# Side-chain requirements of a minibinder for a Manis odorant-binding protein-like target

The target is an odorant-binding protein-like sequence from Manis: MKMQILLLTLVLGLVCANQKPVPQNDMLISIQLNTLQMAASNKGKITDEGPFHAYVRQIEMNMQNGKIFFKFFVKENGECVQKLAEGTKIEDDVYQVTYSGENEFKIVCKNENAMIAEIKNKDVDGVETNLIALFGKESDISEKAVAKFRKITADLGIPKDNIVNIISSDDCPAI

The starting design is a 64-residue minibinder: QLTIRIDSPESWRRARRYLKRRYNYLKRQGLAQSPTGRAVKKMLEFLFGPGASSDDEEDDSFDQ

This is the structural model for those sequences.
């Protein structure tokens, strides 16, 4: 906390000087959140040890170069294994991400408590899956956010039985 | 280097205040179209919606 306050104060000091610094490559937004629920047209992608049964920890976006990074865990043989996925912005709120094949990651809703994303995955075998992710903190999540997630899931034709409550099995460490 | 870390609703609100003040300063200096000005505008609009660089209240996309 104090180091982050110091960094913000240092940047504010630079802005208060009468000359702007040269452009920075590290204009980052770093959001700490957890995977609460996932829905998928192919439920096997989000069941235990599936590649999208992922315990997210951090989503980081570089607003100058359009890079996005996901830090998350998956379980392999019952153990939490940390993963990093990288993507590139293809349009506002939409990123191409290489992980378990190729993905379009689209942020469809967000506020101070939650983020909902639509993911279109094409795996290495060419199998296509539509997923919806609800990210947030379990202590901060509202019934409105859960209801919106359920509505988006239903609007895509994904059965309610294809929803997995990822947070209930999240015993992986903080990063 | 500028890193906005969001780990709580309070940090979200602090980021809004900071980025709005910074962008307003850059506009007054004629630097809104500089690389820094464009990046700060993108951060504001990503976090708070397409009108966030103005004084108007942003829509909550969960209230649709």
């Amino acid at each position: 906390m104090k180091m982050q306050i110091l960094l913000l104060t240092l940047v504010l000091g630079l802005v208060c000087a009468n000359q702007k610094p040269v452009p920075q490559n590290d204009m980052l937004i770093s959001i700490q959140l957890n995977t609460l629920q996932m829905a998928a047209s192919n439920k096997g992608k989000i069941t235990d040890e599936g590649p999208f049964h992922a315990y997210v920890r951090q989503i980081e976006m570089n607003m100058q170069n359009g890079k996005i990074f996901f830090k998350f865990f998956v379980k392999e043989n019952g153990e939490c294994v940390q993963k990093l996925a990288e993507g590139t912005k293809i349009e506002d709120d939409v990123y191409q991400v290489t992980y378990s094949g190729e993905n379009e990651f689209k942020i469809v809703c967000k506020n101070e408590n939650a983020m909902i994303a639509e993911i279109k995955n094409k795996d290495v075998d060419g199998v296509e899956t539509n997923l919806i992710a609800l990210f947030g903190k379990e202590s901060d999540i509202s019934e409105k956010a859960v209801a919106k997630f359920r509505k988006i899931t239903a609007d895509l034709g994904i059965p309610k039985d294809n929803i997995v409550n990822i947070i209930s099995s999240d015993d992986c460490p903080a990063i | 280097q500028l890193t906005i870390r969001i780990d709580s609703p309070e940090s979200w609100r602090r980021a809004r205040r900071y980025l709005k003040r910074r962008y307003n300063y850059l506009k007054r200096q004629g630097l809104a179209q500089s690389p820094t000005g464009r990046a700060v505008k993108k951060m504001l609009e990503f976090l708070f919606g397409p009108g966030a660089s103005s004084d108007d209240e942003e829509d909550d996309s969960f209230d649709q």

The site centres on a target strand running from Met27 to Gln32, which pairs with the binder's strand through backbone hydrogen bonds. The binder's first helix meets target Asn111 and Glu112, while its second covers a largely hydrophobic patch around target Ile29, Met61 and Met63 and leads into an acidic tail.

All structures and binding effects are model predictions, and experiments might show otherwise. Each round makes its swaps in the current lead, the best binder up to that point.

## The paired strand and the second helix

The first round combines R5T in the strand with M43Y in the second helix and is predicted to be harmless, with no gain to retain. Thr5 only grazes target Gln32, where arginine rests against it. Tyr43 adds hydrogen bonds to the backbone of target Met27 and Met63, but binder Phe46 loses contact with target Ile29, so gains and losses may cancel.

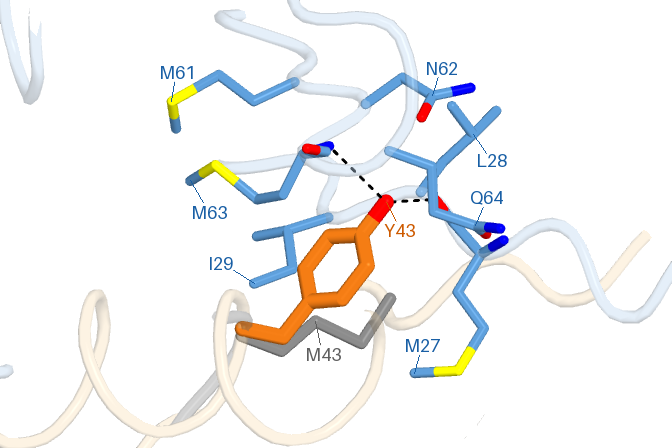
M43Y is shown near target Met27, Ile29 and Met63, with the old side chain gray, the new one orange and target residues blue. Each close-up shows one of several predicted models, with close polar atoms joined by dashes; the discussion ignores those that don't recur across predictions.

D7W, in the loop after the strand, is expected to hurt. Tryptophan keeps the aspartate's contact with target Gln32 but loses its backbone hydrogen bond to target Lys137. Binder Arg5 and Pro9 also lose packing, suggesting that the large ring disturbs its neighbours.

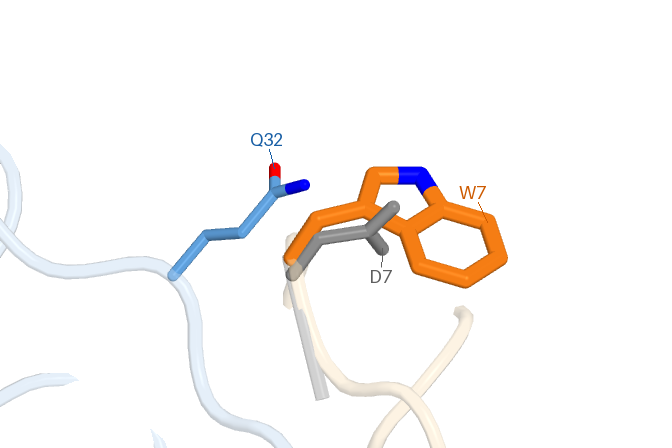
D7W is shown beside target Gln32.

Together, T36W in the second helix and F62Y in the tail are predicted to be neutral, and neither is kept. Thr36 brushes target Met27, whereas Trp36 lies against target Gln24. Neither ring at binder position 62 makes a stable target contact in this design.

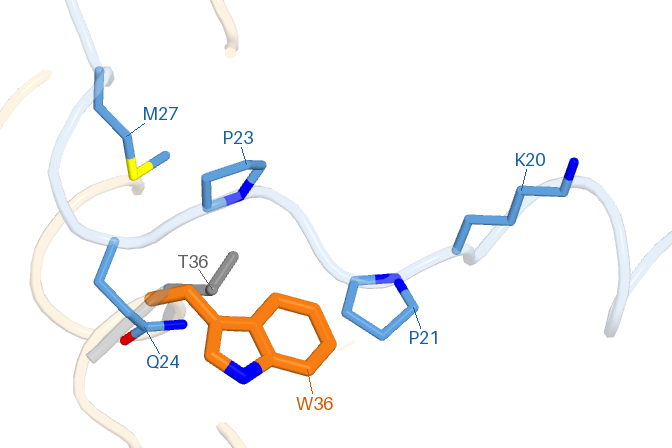
T36W is shown near target Pro23, Gln24 and Met27.

F46Y, in the second helix, is predicted to be harmful. Phe46 sits among target Ile29, Met61, Met63, Ile107 and Lys110. Tyrosine gains a hydrogen bond to target Asp93 but gives up target Ile107, and that bond may not repay the cost of bringing a hydroxyl into a mostly nonpolar pocket.

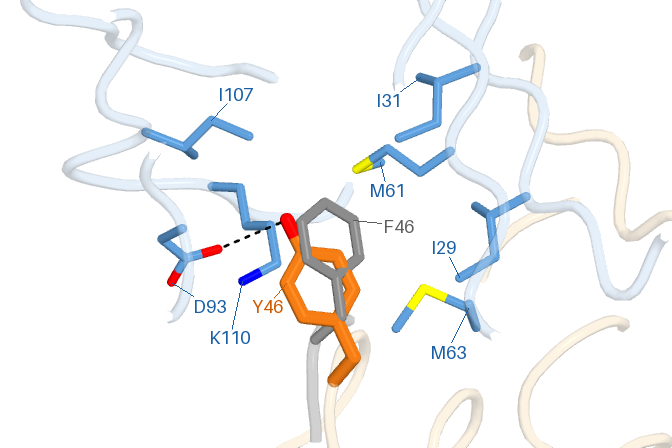
F46Y is shown among target Ile29, Met61, Asp93 and Ile107.

Pairing I4Y in the strand with R22N in the first helix is expected to hurt badly. Ile4 forms backbone hydrogen bonds with target Leu28 and Ser30, while Arg22 has no lasting target contact. The variant cannot be placed reliably on the target. Tyrosine may crowd the strand pairing, although the two effects cannot be separated.

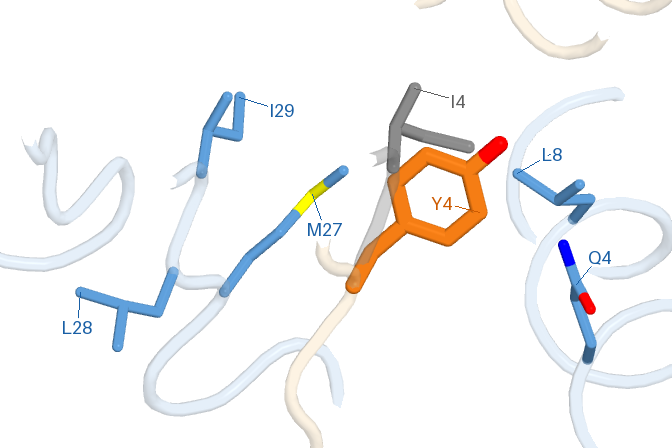
I4Y is shown near target Met27, Leu28 and Ile29.

L2F in the strand and W12Y in the first helix are predicted to be harmless together, and the current lead stands. Phe2 preserves leucine's backbone pairing and its contact with target Met27, and Tyr12 meets target Asn111 and Glu112 as tryptophan does. Both positions appear to allow some variation in shape.

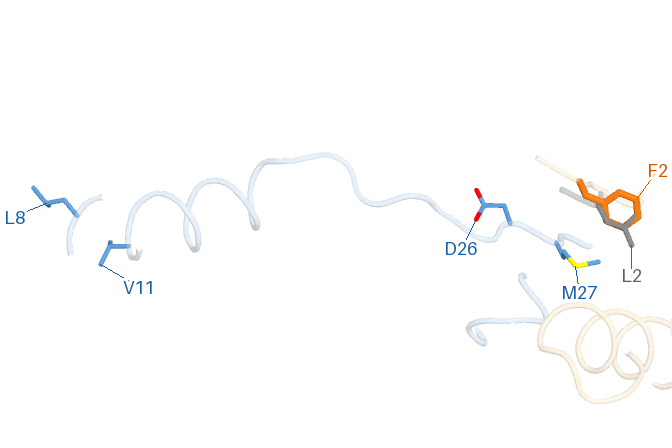
L2F is shown beside target Asp26 and Met27.

A39T, in the second helix, is expected to help, and this variant becomes the current lead. Alanine reaches only target Met27, whereas threonine also touches target Met63 and Gln64. The slightly larger side chain probably fills space at the rim of the hydrophobic patch, where a partly polar residue can be accommodated.

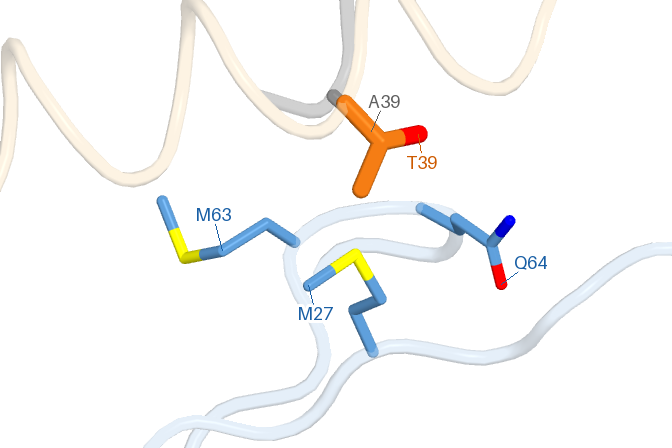
A39T is shown with target Met27, Met63 and Gln64.

The strand swap I4V is predicted to be harmful. Valine retains the backbone hydrogen bonds to target Leu28 and Ser30, so the contacts offer no explanation. Isoleucine's extra carbon may support local packing.

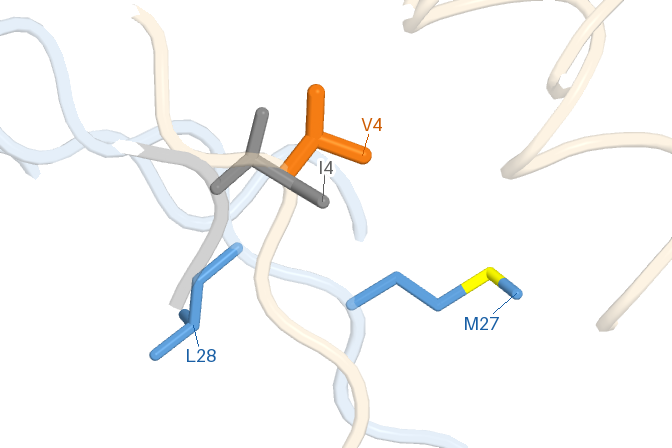
I4V is shown beside target Met27 and Leu28.

L47W, in the second helix, is expected to hurt severely. Leucine touches target Ile29, and tryptophan extends further to target Ile31, Met61, Lys110 and Met115. However, binder Phe46 loses target Ile29 and binder Lys42 loses target Met63. The indole seems to gain its contacts by displacing neighbours, so touching more of the target need not mean fitting it better.

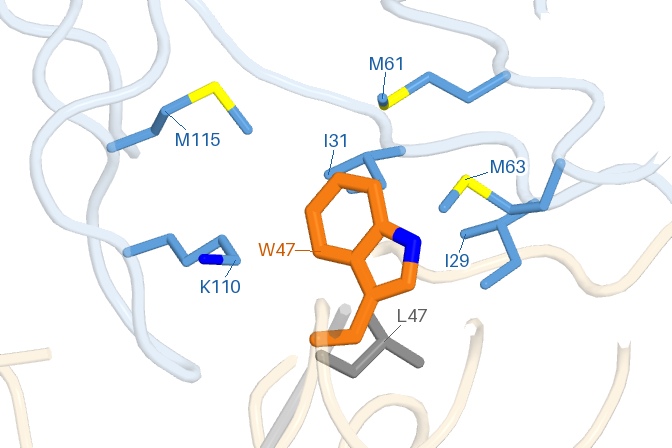
L47W is shown among target Ile29, Ile31, Met61 and Met115.

R5I and D7Y, in the strand and the following loop, are predicted to be harmful as a pair. Ile5 has only a glancing contact with target Gln32, and Tyr7 lacks the backbone hydrogen bond to target Lys137. New contacts elsewhere apparently do not compensate. The result resembles D7W, although R5I may contribute.

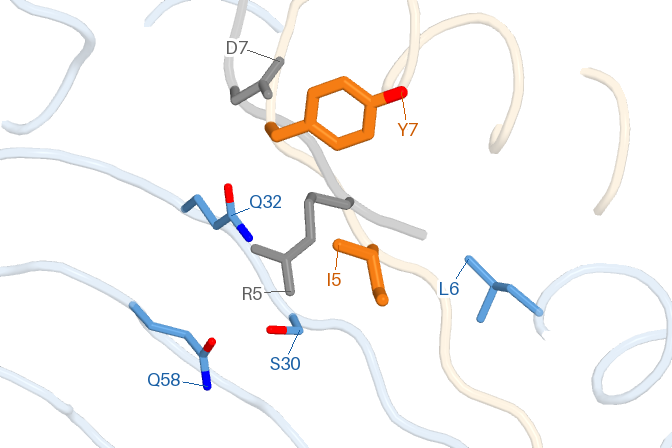
R5I and D7Y are shown near target Ser30 and Gln32.

## The tail and the central interface

Two tail swaps, S53A and D59Y, are predicted to be helpful, and both join Thr39 in the current lead. Neither position holds a target contact before or after. Elsewhere, binder Asp60 gains packing and a hydrogen bond with target Asn111, and binder Ile4 reaches target Ile29, while binder Lys42 leaves target Met63. The benefit may be indirect, perhaps through the tail's conformation, and cannot be assigned to either swap.

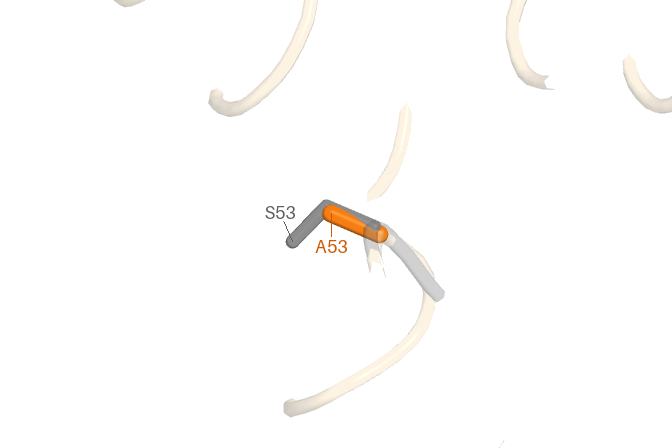
S53A is shown with no target residue close enough to draw.

I6L in the strand with F46M in the second helix is expected to hurt greatly. Ile6 ordinarily pairs with target Ser30 and Gln32 and leans on target Ile31, while Phe46 occupies the nonpolar pocket. No dependable binding arrangement emerges for the variant. Losing a strand-favouring β-branched residue, a rigid ring, or both could be responsible.

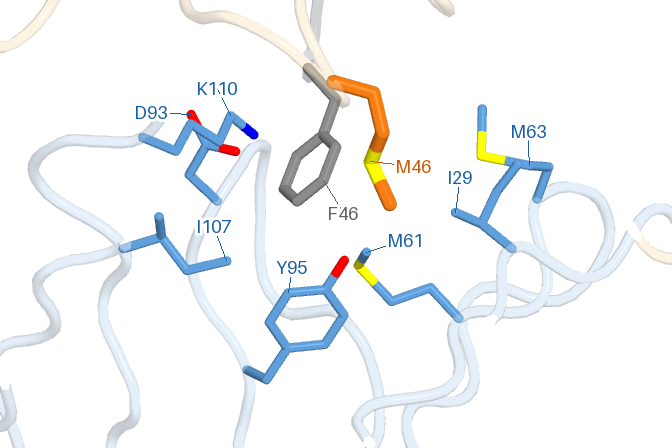
F46M is shown among target Ile29, Met61, Met63 and Ile107.

In the tail, S61E is predicted to be harmless and is not carried forward. Glutamate keeps serine's hydrogen bond to the backbone of target Lys110, adds a salt bridge to that lysine and touches target Cys109. Lost packing between binder Asp60 and target Asn111, and between binder Phe62 and target Met115, may offset these gains.

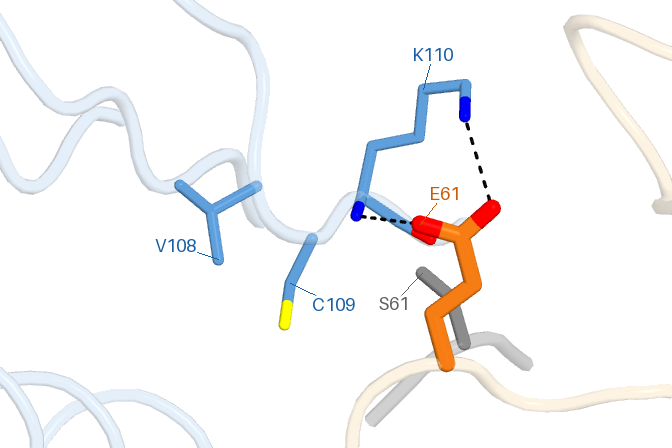
S61E is shown with target Val108, Cys109 and Lys110.

Combining I6T in the strand with L47W in the second helix is predicted to be very harmful. The original side chains contact target Ile31 and Ile29, respectively, but the variant's placement is too uncertain to read new contacts. L47W carries a large penalty alone, so the cost of the more polar Thr6 remains unclear.

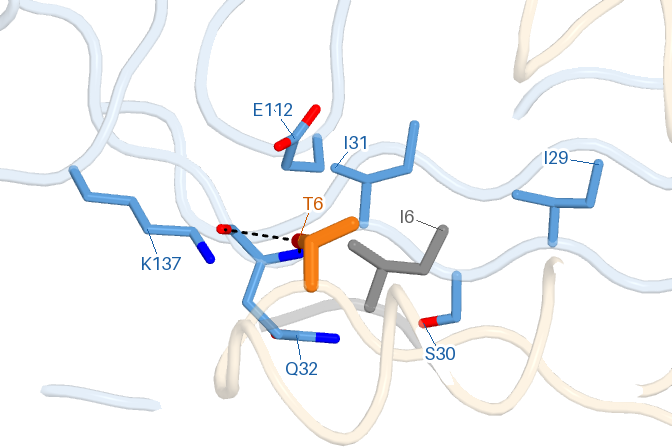
I6T is shown near target Ser30, Ile31 and Gln32.

S54E and D55S, which shift a negative charge one place along the tail, are expected to help, and both enter the current lead. Neither the old nor the new residues engage the target consistently, so the contacts leave this gain unexplained.

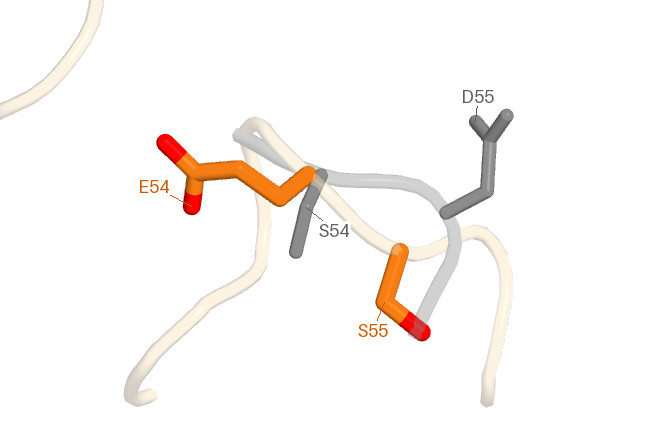
S54E and D55S are shown with no target residue within drawing range.

F62D, near the tail's end, is predicted to be harmful. In the current lead, unlike the starting design, Phe62 nestles against a broad target surface that includes Cys109, Ala114, Met115, Ile116 and Ala145. Aspartate holds none of these contacts, and binder Asp60 and Arg13 lose their links to target Asn111 and Glu112, respectively. A small charged group probably cannot anchor the tail on this hydrophobic surface.

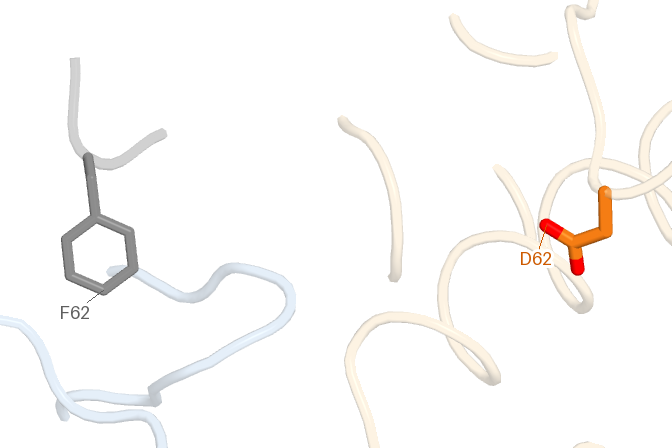
F62D is shown with the old binder laid onto the new pose and no target residue near enough to draw.

## The strand and the nonpolar pocket

I6S is expected to hurt substantially. Serine keeps backbone pairing with target Gln32 but loses both the pairing with target Ser30 and the side-chain contact with target Ile31. Binder Leu2, Thr3 and Ile4 also lose packing, which suggests that isoleucine helps seat the entire strand.

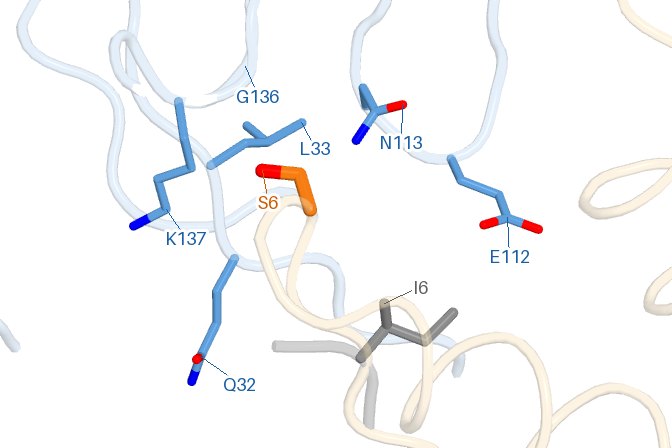
I6S is shown near target Gln32, Glu112 and Lys137, with the old binder laid onto the new pose.

The adjacent helix swaps F46R and L47F are predicted to be strongly harmful. Arg46 forms a salt bridge with target Asp93 but abandons target Ile29, Met61 and Ile107. Phe47 spreads beyond target Ile29 to Ile31, Met61 and Met63, while binder Thr36 and Thr39 lose target Met27. Both the charge and the added bulk may unsettle the helix.

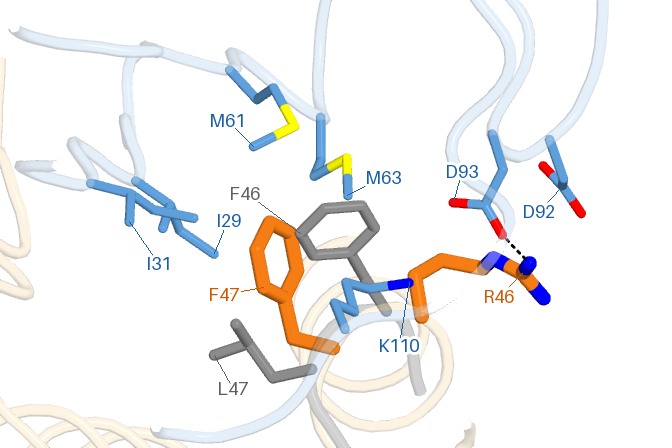
F46R and L47F are shown among target Ile29, Met61, Asp92 and Asp93.

L2Y in the strand together with F46R is expected to hurt markedly. Tyr2 preserves leucine's backbone pairing and its contact with target Met27. Arg46 forms salt bridges with target Asp92 and Asp93 while again losing most of phenylalanine's hydrophobic contacts. That exchange is the likelier cause, although no round tests F46R alone.

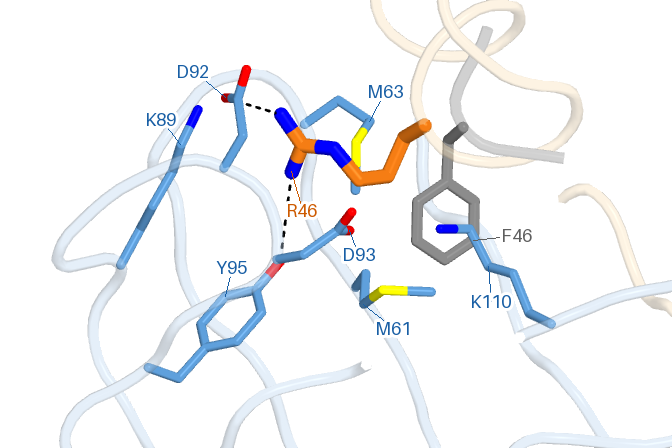
F46R is shown near target Met63, Asp92, Asp93 and Lys110.

## The interface as a whole

The best design carries A39T, S53A, S54E, D55S and D59Y and is predicted to be far better than the starting binder: QLTIRIDSPESWRRARRYLKRRYNYLKRQGLAQSPTGRTVKKMLEFLFGPGAAESDEEYDSFDQ

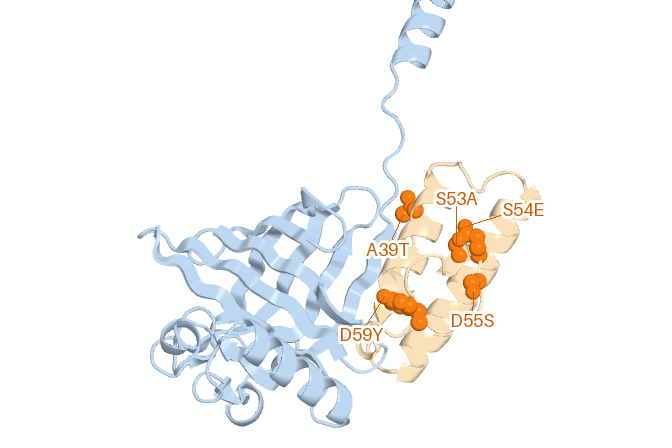
The whole complex is shown with the target pale blue, the binder pale orange and side chains that differ from the start as orange spheres.

The predictions favour a binder that pairs its strand with target Asp26 to Gln32 and keeps isoleucine at positions 4 and 6. On the binder's second helix, they favour threonine at 39 beside target Met63 and Gln64, phenylalanine at 46 in the nonpolar pocket, and leucine at 47 against target Ile29. The preferred tail contains Ala53, Glu54, Ser55 and Tyr59, supported only as the pairs tested, and places Asp60 by target Asn111 and Lys144 and the Phe62 ring on the surface around target Met115.

Binder positions 2, 5, 12, 36, 43 and 61 appear more tolerant, each accepting a swap in an otherwise neutral round. The predictions argue against a bulky aromatic at 7, a small polar residue at 6, tryptophan at 47 and aspartate at 62. They also disfavour trading hydrophobic fit at 46 for a hydrogen bond or salt bridge at the pocket's edge.